Changing a minibinder against a Gigaspora margarita Zn-finger domain-containing protein

The starting design is a helical minibinder of 90 residues that lies across several strands of its target, a Zn-finger domain-containing protein from Gigaspora margarita. All structures and outcomes here are computed, so each verdict describes a predicted interface that no experiment has tested.

Target sequence, possibly a single domain of the protein: MEQNNLNNRIVKIYSSVTIQNGLKIHTTNSYYEKDCYSNIAVAMNFEELSEYLSDHGICYRQVYLLTKIELEAKIFNLALIQWYDFKSKKTLFYYGCPRLQLTEIYNIIDIEAIKNNVHIIPRFDKDNDYLVNKYIF

Starting design: MSFHEASDELMIQIAILDLRKKGMVNSPIDVDYSNKLVNEIEKNIDKYSKRERRIFRRQVRQIIRLLKDEKSKEAIEARKRFKELLKKLN

Here is the predicted structure of the unmutated complex.
Amino acid sequence: MEQNNLNNRIVKIYSSVTIQNGLKIHTTNSYYEKDCYSNIAVAMNFEELSEYLSDHGICYRQVYLLTKIELEAKIFNLALIQWYDFKSKKTLFYYGCPRLQLTEIYNIIDIEAIKNNVHIIPRFDKDNDYLVNKYIF
Amino acid sequence: MSFHEASDELMIQIAILDLRKKGMVNSPIDVDYSNKLVNEIEKNIDKYSKRERRIFRRQVRQIIRLLKDEKSKEAIEARKRFKELLKKLN
Repeated sequence: MEQNNLNNRIVKIYSSVTIQNGLKIHTTNSYYEKDCYSNIAVAMNFEELSEYLSDHGICYRQVYLLTKIELEAKIFNLALIQWYDFKSKKTLFYYGCPRLQLTEIYNIIDIEAIKNNVHIIPRFDKDNDYLVNKYIF
Repeated sequence: MSFHEASDELMIQIAILDLRKKGMVNSPIDVDYSNKLVNEIEKNIDKYSKRERRIFRRQVRQIIRLLKDEKSKEAIEARKRFKELLKKLN
């Protein structure tokens, strides 16, 4: 855990966090592009479900930052995430595993919105083509 | 400043700007801090690998996009400074 006093604000940066049910989530360091412990499953809200494909209401994200920000007497426990989206509408699944591509969509979410860590395997080093490994934890 | 430290600072800026966009915080944009961060990255720019500079470009582009939605003089100045940094990160 690293604490920075940035912009006269209290910011703590974490390499990992324990979420509900005791599961541990790690950040991907920008230096480690293929950190397998930084991928998460997040329940989609109503607006997302109407606009984007899902795996039974679940979407997949990569965590780049875990931080607690104290600002304006408020505490925000946040994950900065990058979206995976489902690959090709013709081949959404490979052997029952969702096929994904990493997108340029980024946002923040409350850490409490994270359901699970997930194991995501790249299919090809050059290609933006991934599988969710539903058979291990 | 190492790549890891600079990357974390850029991502914290993204998080704060996103909170501002969502109306969750209203604290003024800190131009002095933005300038310090940009200066530190520029000072060390030759030490970063091509891959590290590519990651910085993505992060800086996102900051520039988020600052476009801000109307203050502080946001305009910070956005200009990050645009200058972006040009150097090729």

The binder's first helix sets M11, I12, I14 and L19 against a largely hydrophobic target surface that includes V11, I13, L65, F76, L78, L80 and I108. In the following loop, binder residues 24 to 27 form hydrogen bonds with target E72 and K74. The third helix reaches target Y31, E33 and Y106.

1. Q: What comes of changing D to F at position 8, in the binder's first helix?

A: The mutant underperforms the starting design in silico. Binder D8 rests against target I13, but with phenylalanine the binder cannot be placed reliably. A ring might seem a good partner for isoleucine, yet it may be too bulky here. The starting design remains the running best.

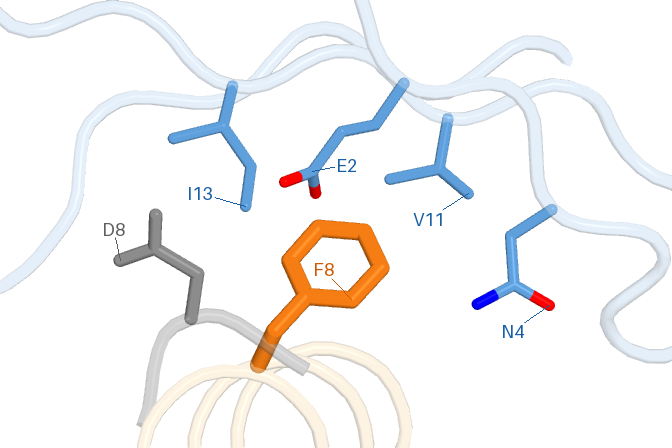
D to F at position 8, with the old side chain in gray, the new one in orange, and target E2, N4, V11 and I13 in blue. The close-ups each come from a single predicted structure, whose polar contacts are dashed; the description keeps to bonds found in a majority of the models.

2. Q: How does the binder fare with A to L at position 15, in the first helix, and V to Y at position 25, in the loop?

A: The modelled interface deteriorates sharply, and both changes are dropped. Binder A15 only grazes target I69 and I108, while V25 nestles against target L71, E72 and F76. The mutant has no dependable placement. Either larger side chain could crowd the interface, and their effects cannot be separated.

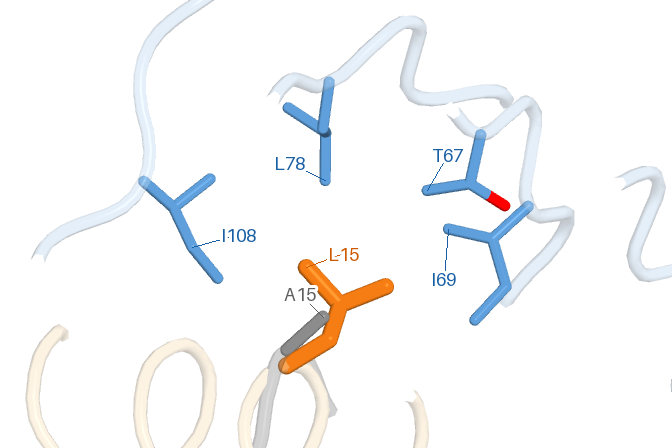
A to L at position 15, with target T67, I69, L78 and I108.

3. Q: What about R to L at position 51, in the third helix?

A: The mutant is about level with the running best in silico and is not kept. Binder R51 forms a salt bridge with target E33 and a hydrogen bond to the backbone of target Y31. Leucine can make neither and finds no lasting partner, which suggests that these polar links contribute little. Elsewhere, binder D30 gains a hydrogen bond to target N7, and binder M11 leaves target Y64.

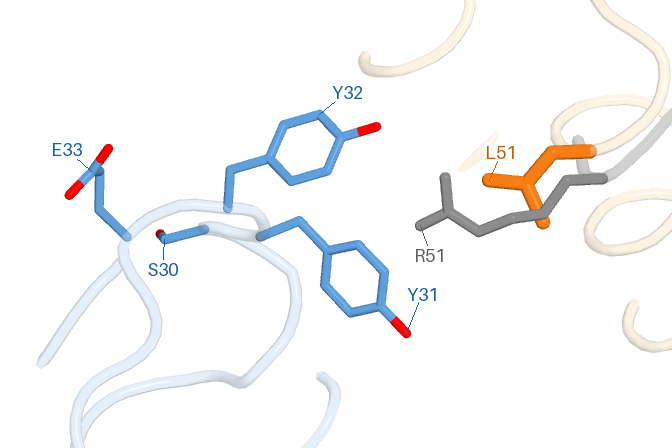
R to L at position 51, with target S30, Y31, Y32 and E33.

4. Q: What does D to W at position 18, in the first helix, do?

A: The modelled interface improves, making this mutant the running best. Binder D18 touches target I108; W18 keeps that contact and adds a hydrogen bond to target N107. Tryptophan offers a broad nonpolar face and a hydrogen bond donor, which plausibly suit this patch better than a small charged group. Binder S27 also meets target L71, while binder K22 and R51 lose their hydrogen bonds to the target backbone.

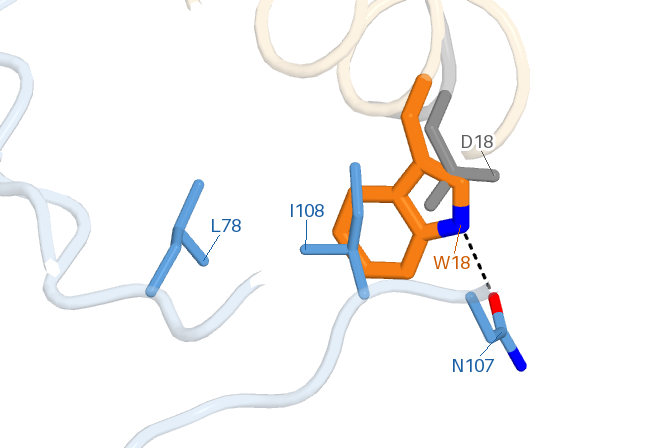
D to W at position 18, with target L78, N107 and I108.

5. Q: With W18 in place, what follows from A to V at position 15?

A: This mutant outperforms the running best in silico and replaces it. Where alanine merely brushes target I69, L78, L80 and I108, valine sits firmly against I69 and I108, probably filling a small hydrophobic gap. The leucine tried earlier may be too long for that gap, although it came with another change. Binder E9 also gains a hydrogen bond to target N4, and binder S27 parts from target L71.

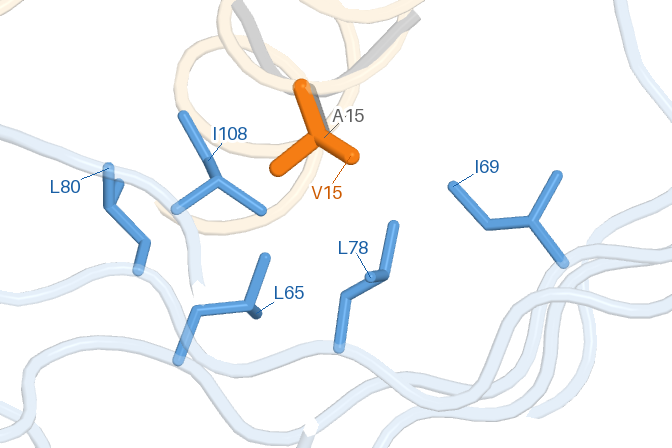
A to V at position 15, with target L65, I69, L78, L80 and I108.

6. Q: How does L to A at position 19, in the first helix, turn out?

A: It underperforms by a wide margin in silico, so leucine stays. Binder L19 lies against target F76 and L78, and the alanine mutant has no trustworthy position on the target. A methyl group is probably too short to cover these hydrophobic residues.

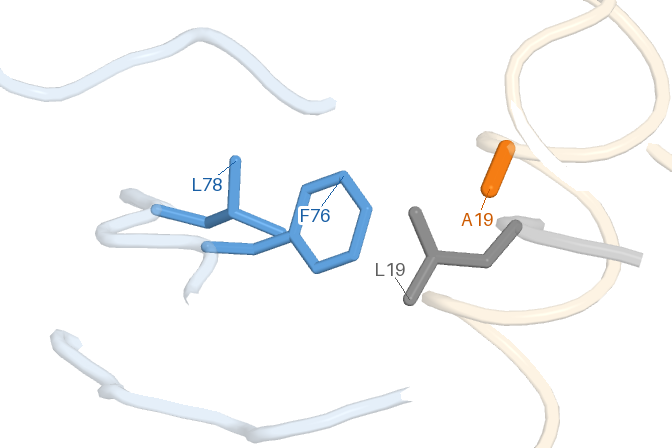
L to A at position 19, with target F76 and L78.

7. Q: What is the effect of R to V at position 51?

A: The modelled interface holds steady, and the running best stands. By now binder R51 has no persistent contact with the target, and valine makes none either, so little seems to be at stake. A contact between binder D30 and target N7 disappears at no evident cost.

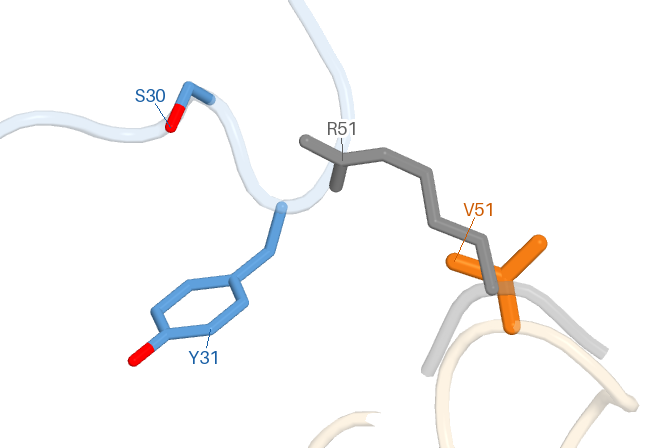
R to V at position 51, with target S30 and Y31.

8. Q: What happens with L to F at position 19?

A: The modelled interface deteriorates severely, and the change is discarded. Leucine's fit against target F76 and L78 gives way to a complex too uncertain to interpret. Phenylalanine is also hydrophobic, so its rigid, wider ring is the likely problem. Together with the alanine result, this suggests a site that is selective about size and shape.

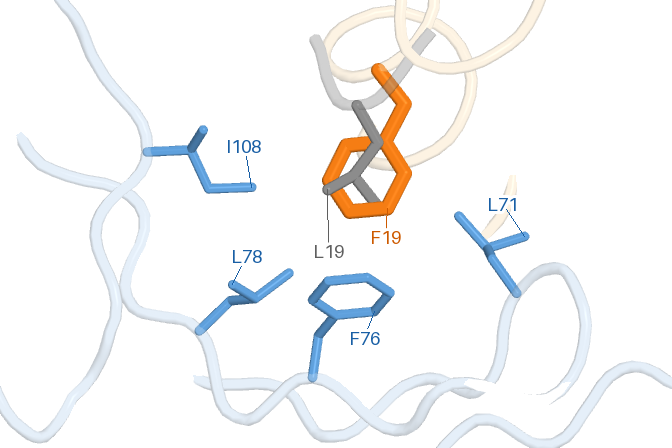
L to F at position 19, with target L71, F76, L78 and I108.

9. Q: Where does S to T at position 27, in the loop, leave the design?

A: It roughly ties with the running best in silico and is not adopted. Binder S27 makes hydrogen bonds to target E72 through both its backbone and its side chain. Threonine also carries a hydroxyl and preserves these bonds, which probably explains the tie. Binder D30 again loses touch with target N7.

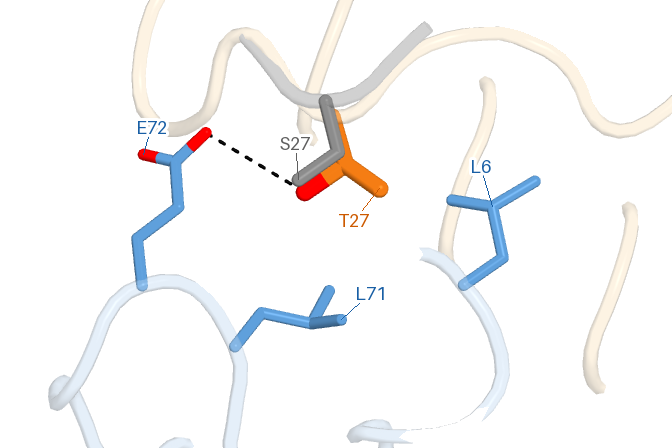
S to T at position 27, with target L6, L71 and E72.

10. Q: And I to V at position 55, in the third helix?

A: The modelled interface is essentially unchanged, and isoleucine is retained. Neither side chain engages the target consistently in this design, so trimming a carbon apparently removes nothing important.

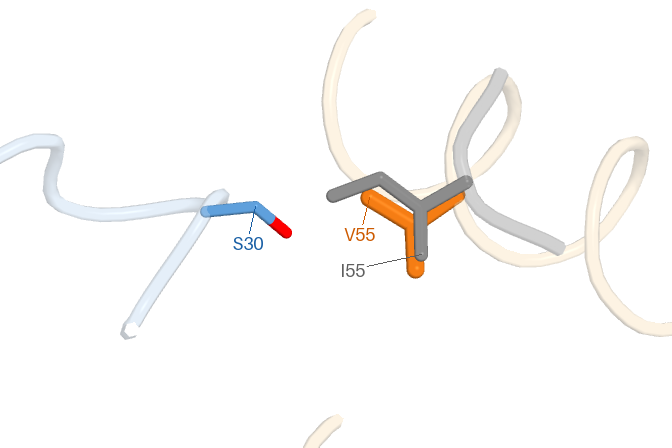
I to V at position 55, with target S30.

11. Q: What results from R to K at position 58, also in the third helix?

A: The mutant performs much like the running best in silico, and arginine stays. Binder R58 leans on target Y64 and Y106 and forms a hydrogen bond with Y106. Lysine instead makes a salt bridge with target E104. The positive charge finds a new partner, which may offset the lost tyrosine contacts.

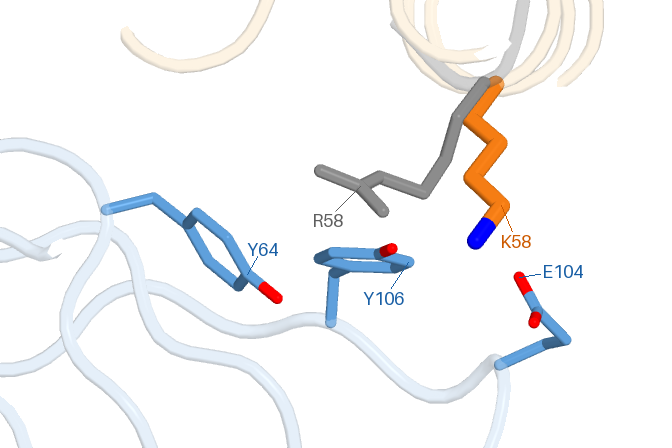
R to K at position 58, with target Y64, E104 and Y106.

12. Q: How do M to D at position 24, in the loop, and E to D at position 52, in the third helix, fare together?

A: The modelled interface improves, and both changes enter the running best. Like methionine, binder D24 touches target F76 and uses its backbone to form a hydrogen bond with target K74. Position 52 has no stable target contact before or after. Elsewhere, binder W18 settles against target Y106 and N107, and binder L19 against target I108. Contacts at the changed positions do not explain the gain, and neither change can be credited alone.

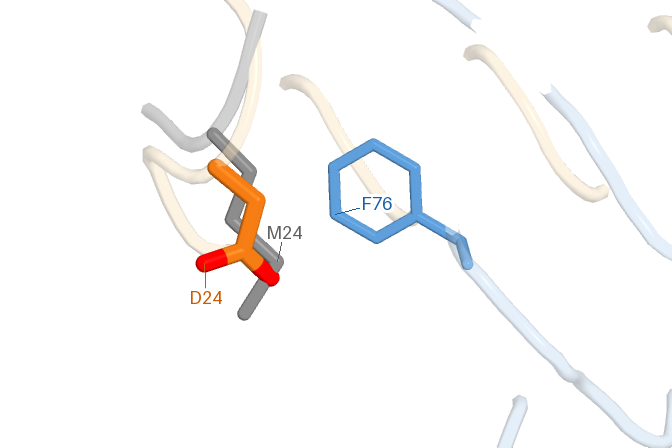
M to D at position 24, with target F76.

13. Q: What does S to L at position 27 bring?

A: The mutant falls far short of the running best in silico and is dropped. Leucine touches target L71 and E72 but loses serine's backbone and side-chain hydrogen bonds to E72. Since threonine is tolerated, the hydroxyl probably helps hold this loop in place. The contacts that binder W18 and L19 have just gained also vanish, although W18 recovers its hydrogen bond to target N107.

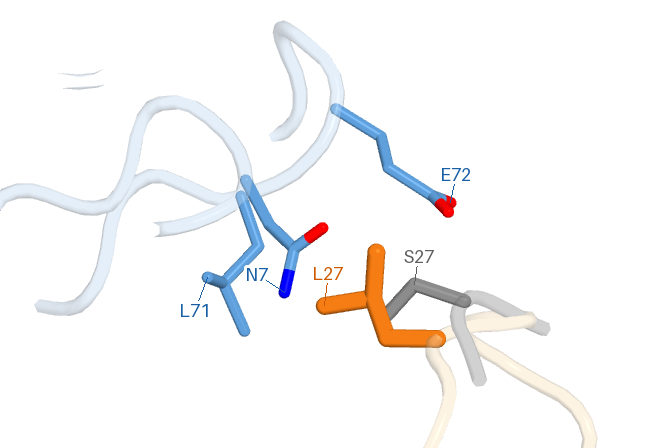
S to L at position 27, with target N7, L71 and E72.

14. Q: How does the design respond to K to G at position 22, in the first helix?

A: The modelled interface is about as good as before, and the running best is unchanged. Binder K22 rests on target I108, a contact that glycine gives up. Meanwhile binder I12, I16 and Y33 pick up contacts with target L65, L71 and R9, respectively. These may compensate, or the lysine may simply matter little.

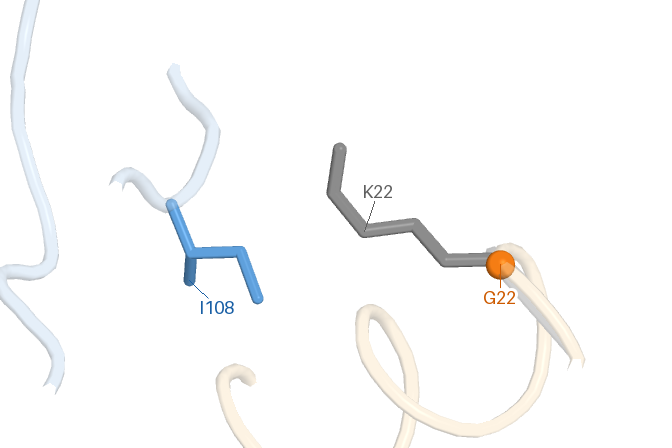
K to G at position 22, with target I108.

15. Q: What if S to T at position 27 is combined with R to V at position 51?

A: The result in silico is close to a draw, and neither change is carried forward. Binder T27 maintains the hydrogen bonds to target E72, while V51 loses the contact that R51 now makes with target Y31. The binder shifts on the target, but the outcome agrees with those of the separate changes.

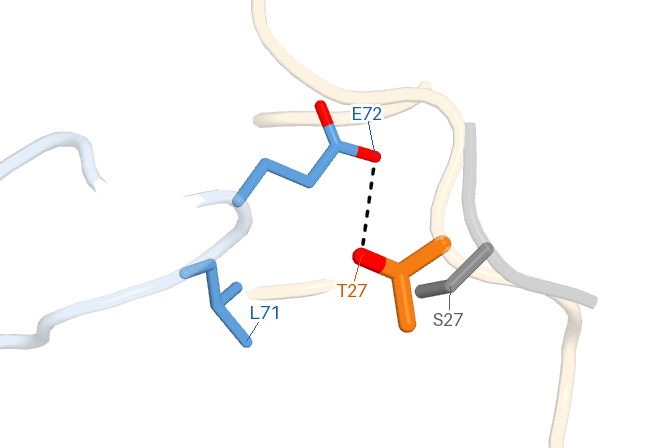
S to T at position 27, with target L71 and E72.

16. Q: What about S to T at position 27 with F to Y at position 56, in the third helix?

A: The modelled interface neither improves nor deteriorates appreciably, so the running best stands. Threonine again preserves the hydrogen bonds to target E72. Neither aromatic residue at position 56 keeps contact with the target, so tyrosine's added hydroxyl appears to offer the interface nothing.

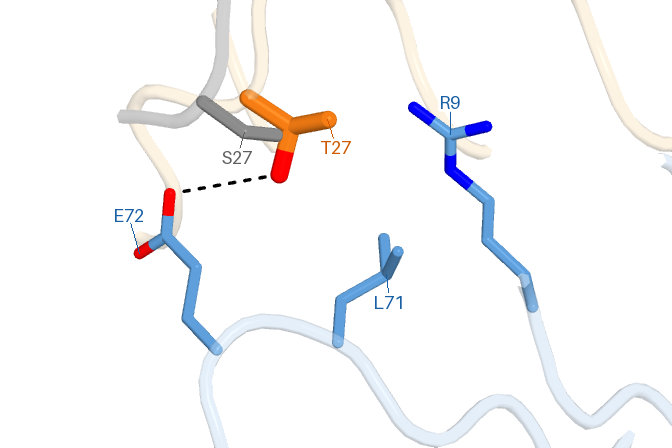
S to T at position 27, with target R9, L71 and E72.

The best design overall is mutant 12, which carries A to V at position 15, D to W at position 18, M to D at position 24 and E to D at position 52. It far outperforms the starting design in silico, and its interface is predicted with confidence.

Final design: MSFHEASDELMIQIVILWLRKKGDVNSPIDVDYSNKLVNEIEKNIDKYSKRDRRIFRRQVRQIIRLLKDEKSKEAIEARKRFKELLKKLN

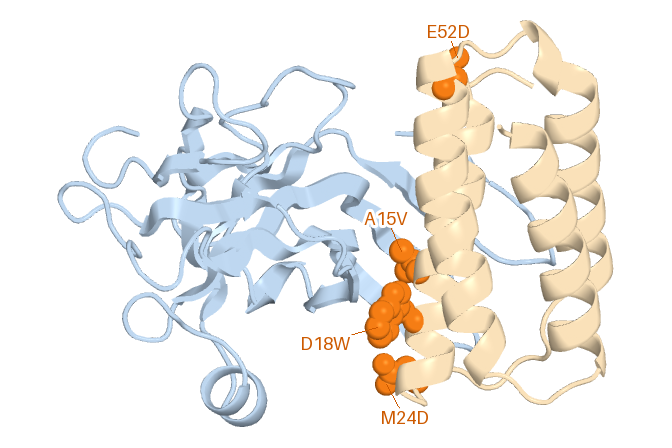
The whole final complex, with the target in pale blue, the binder in pale orange and the side chains that differ from the start as orange spheres.

Against this target, the predictions favor a helix whose hydrophobic side chains closely fit the strands. That means valine at binder position 15 against target I69 and I108, tryptophan at 18 along target Y106, N107 and I108, and leucine at 19 against target F76, L78 and I108. Binder M11, I12 and I14 extend this surface, though no mutant tests them.

In the loop, the predictions favor backbone hydrogen bonds to target E72 and K74, with serine or threonine at binder position 27 offering a hydroxyl to E72. The aspartates at binder positions 24 and 52 are supported only as a pair. Positions 22, 51, 55, 56 and 58 tolerate the changes tried, without clear benefit.

The modelled results argue against alanine or phenylalanine at binder position 19, leucine at 27, and leucine at 15 combined with tyrosine at 25. Phenylalanine at position 8 carries a smaller but still clear predicted cost.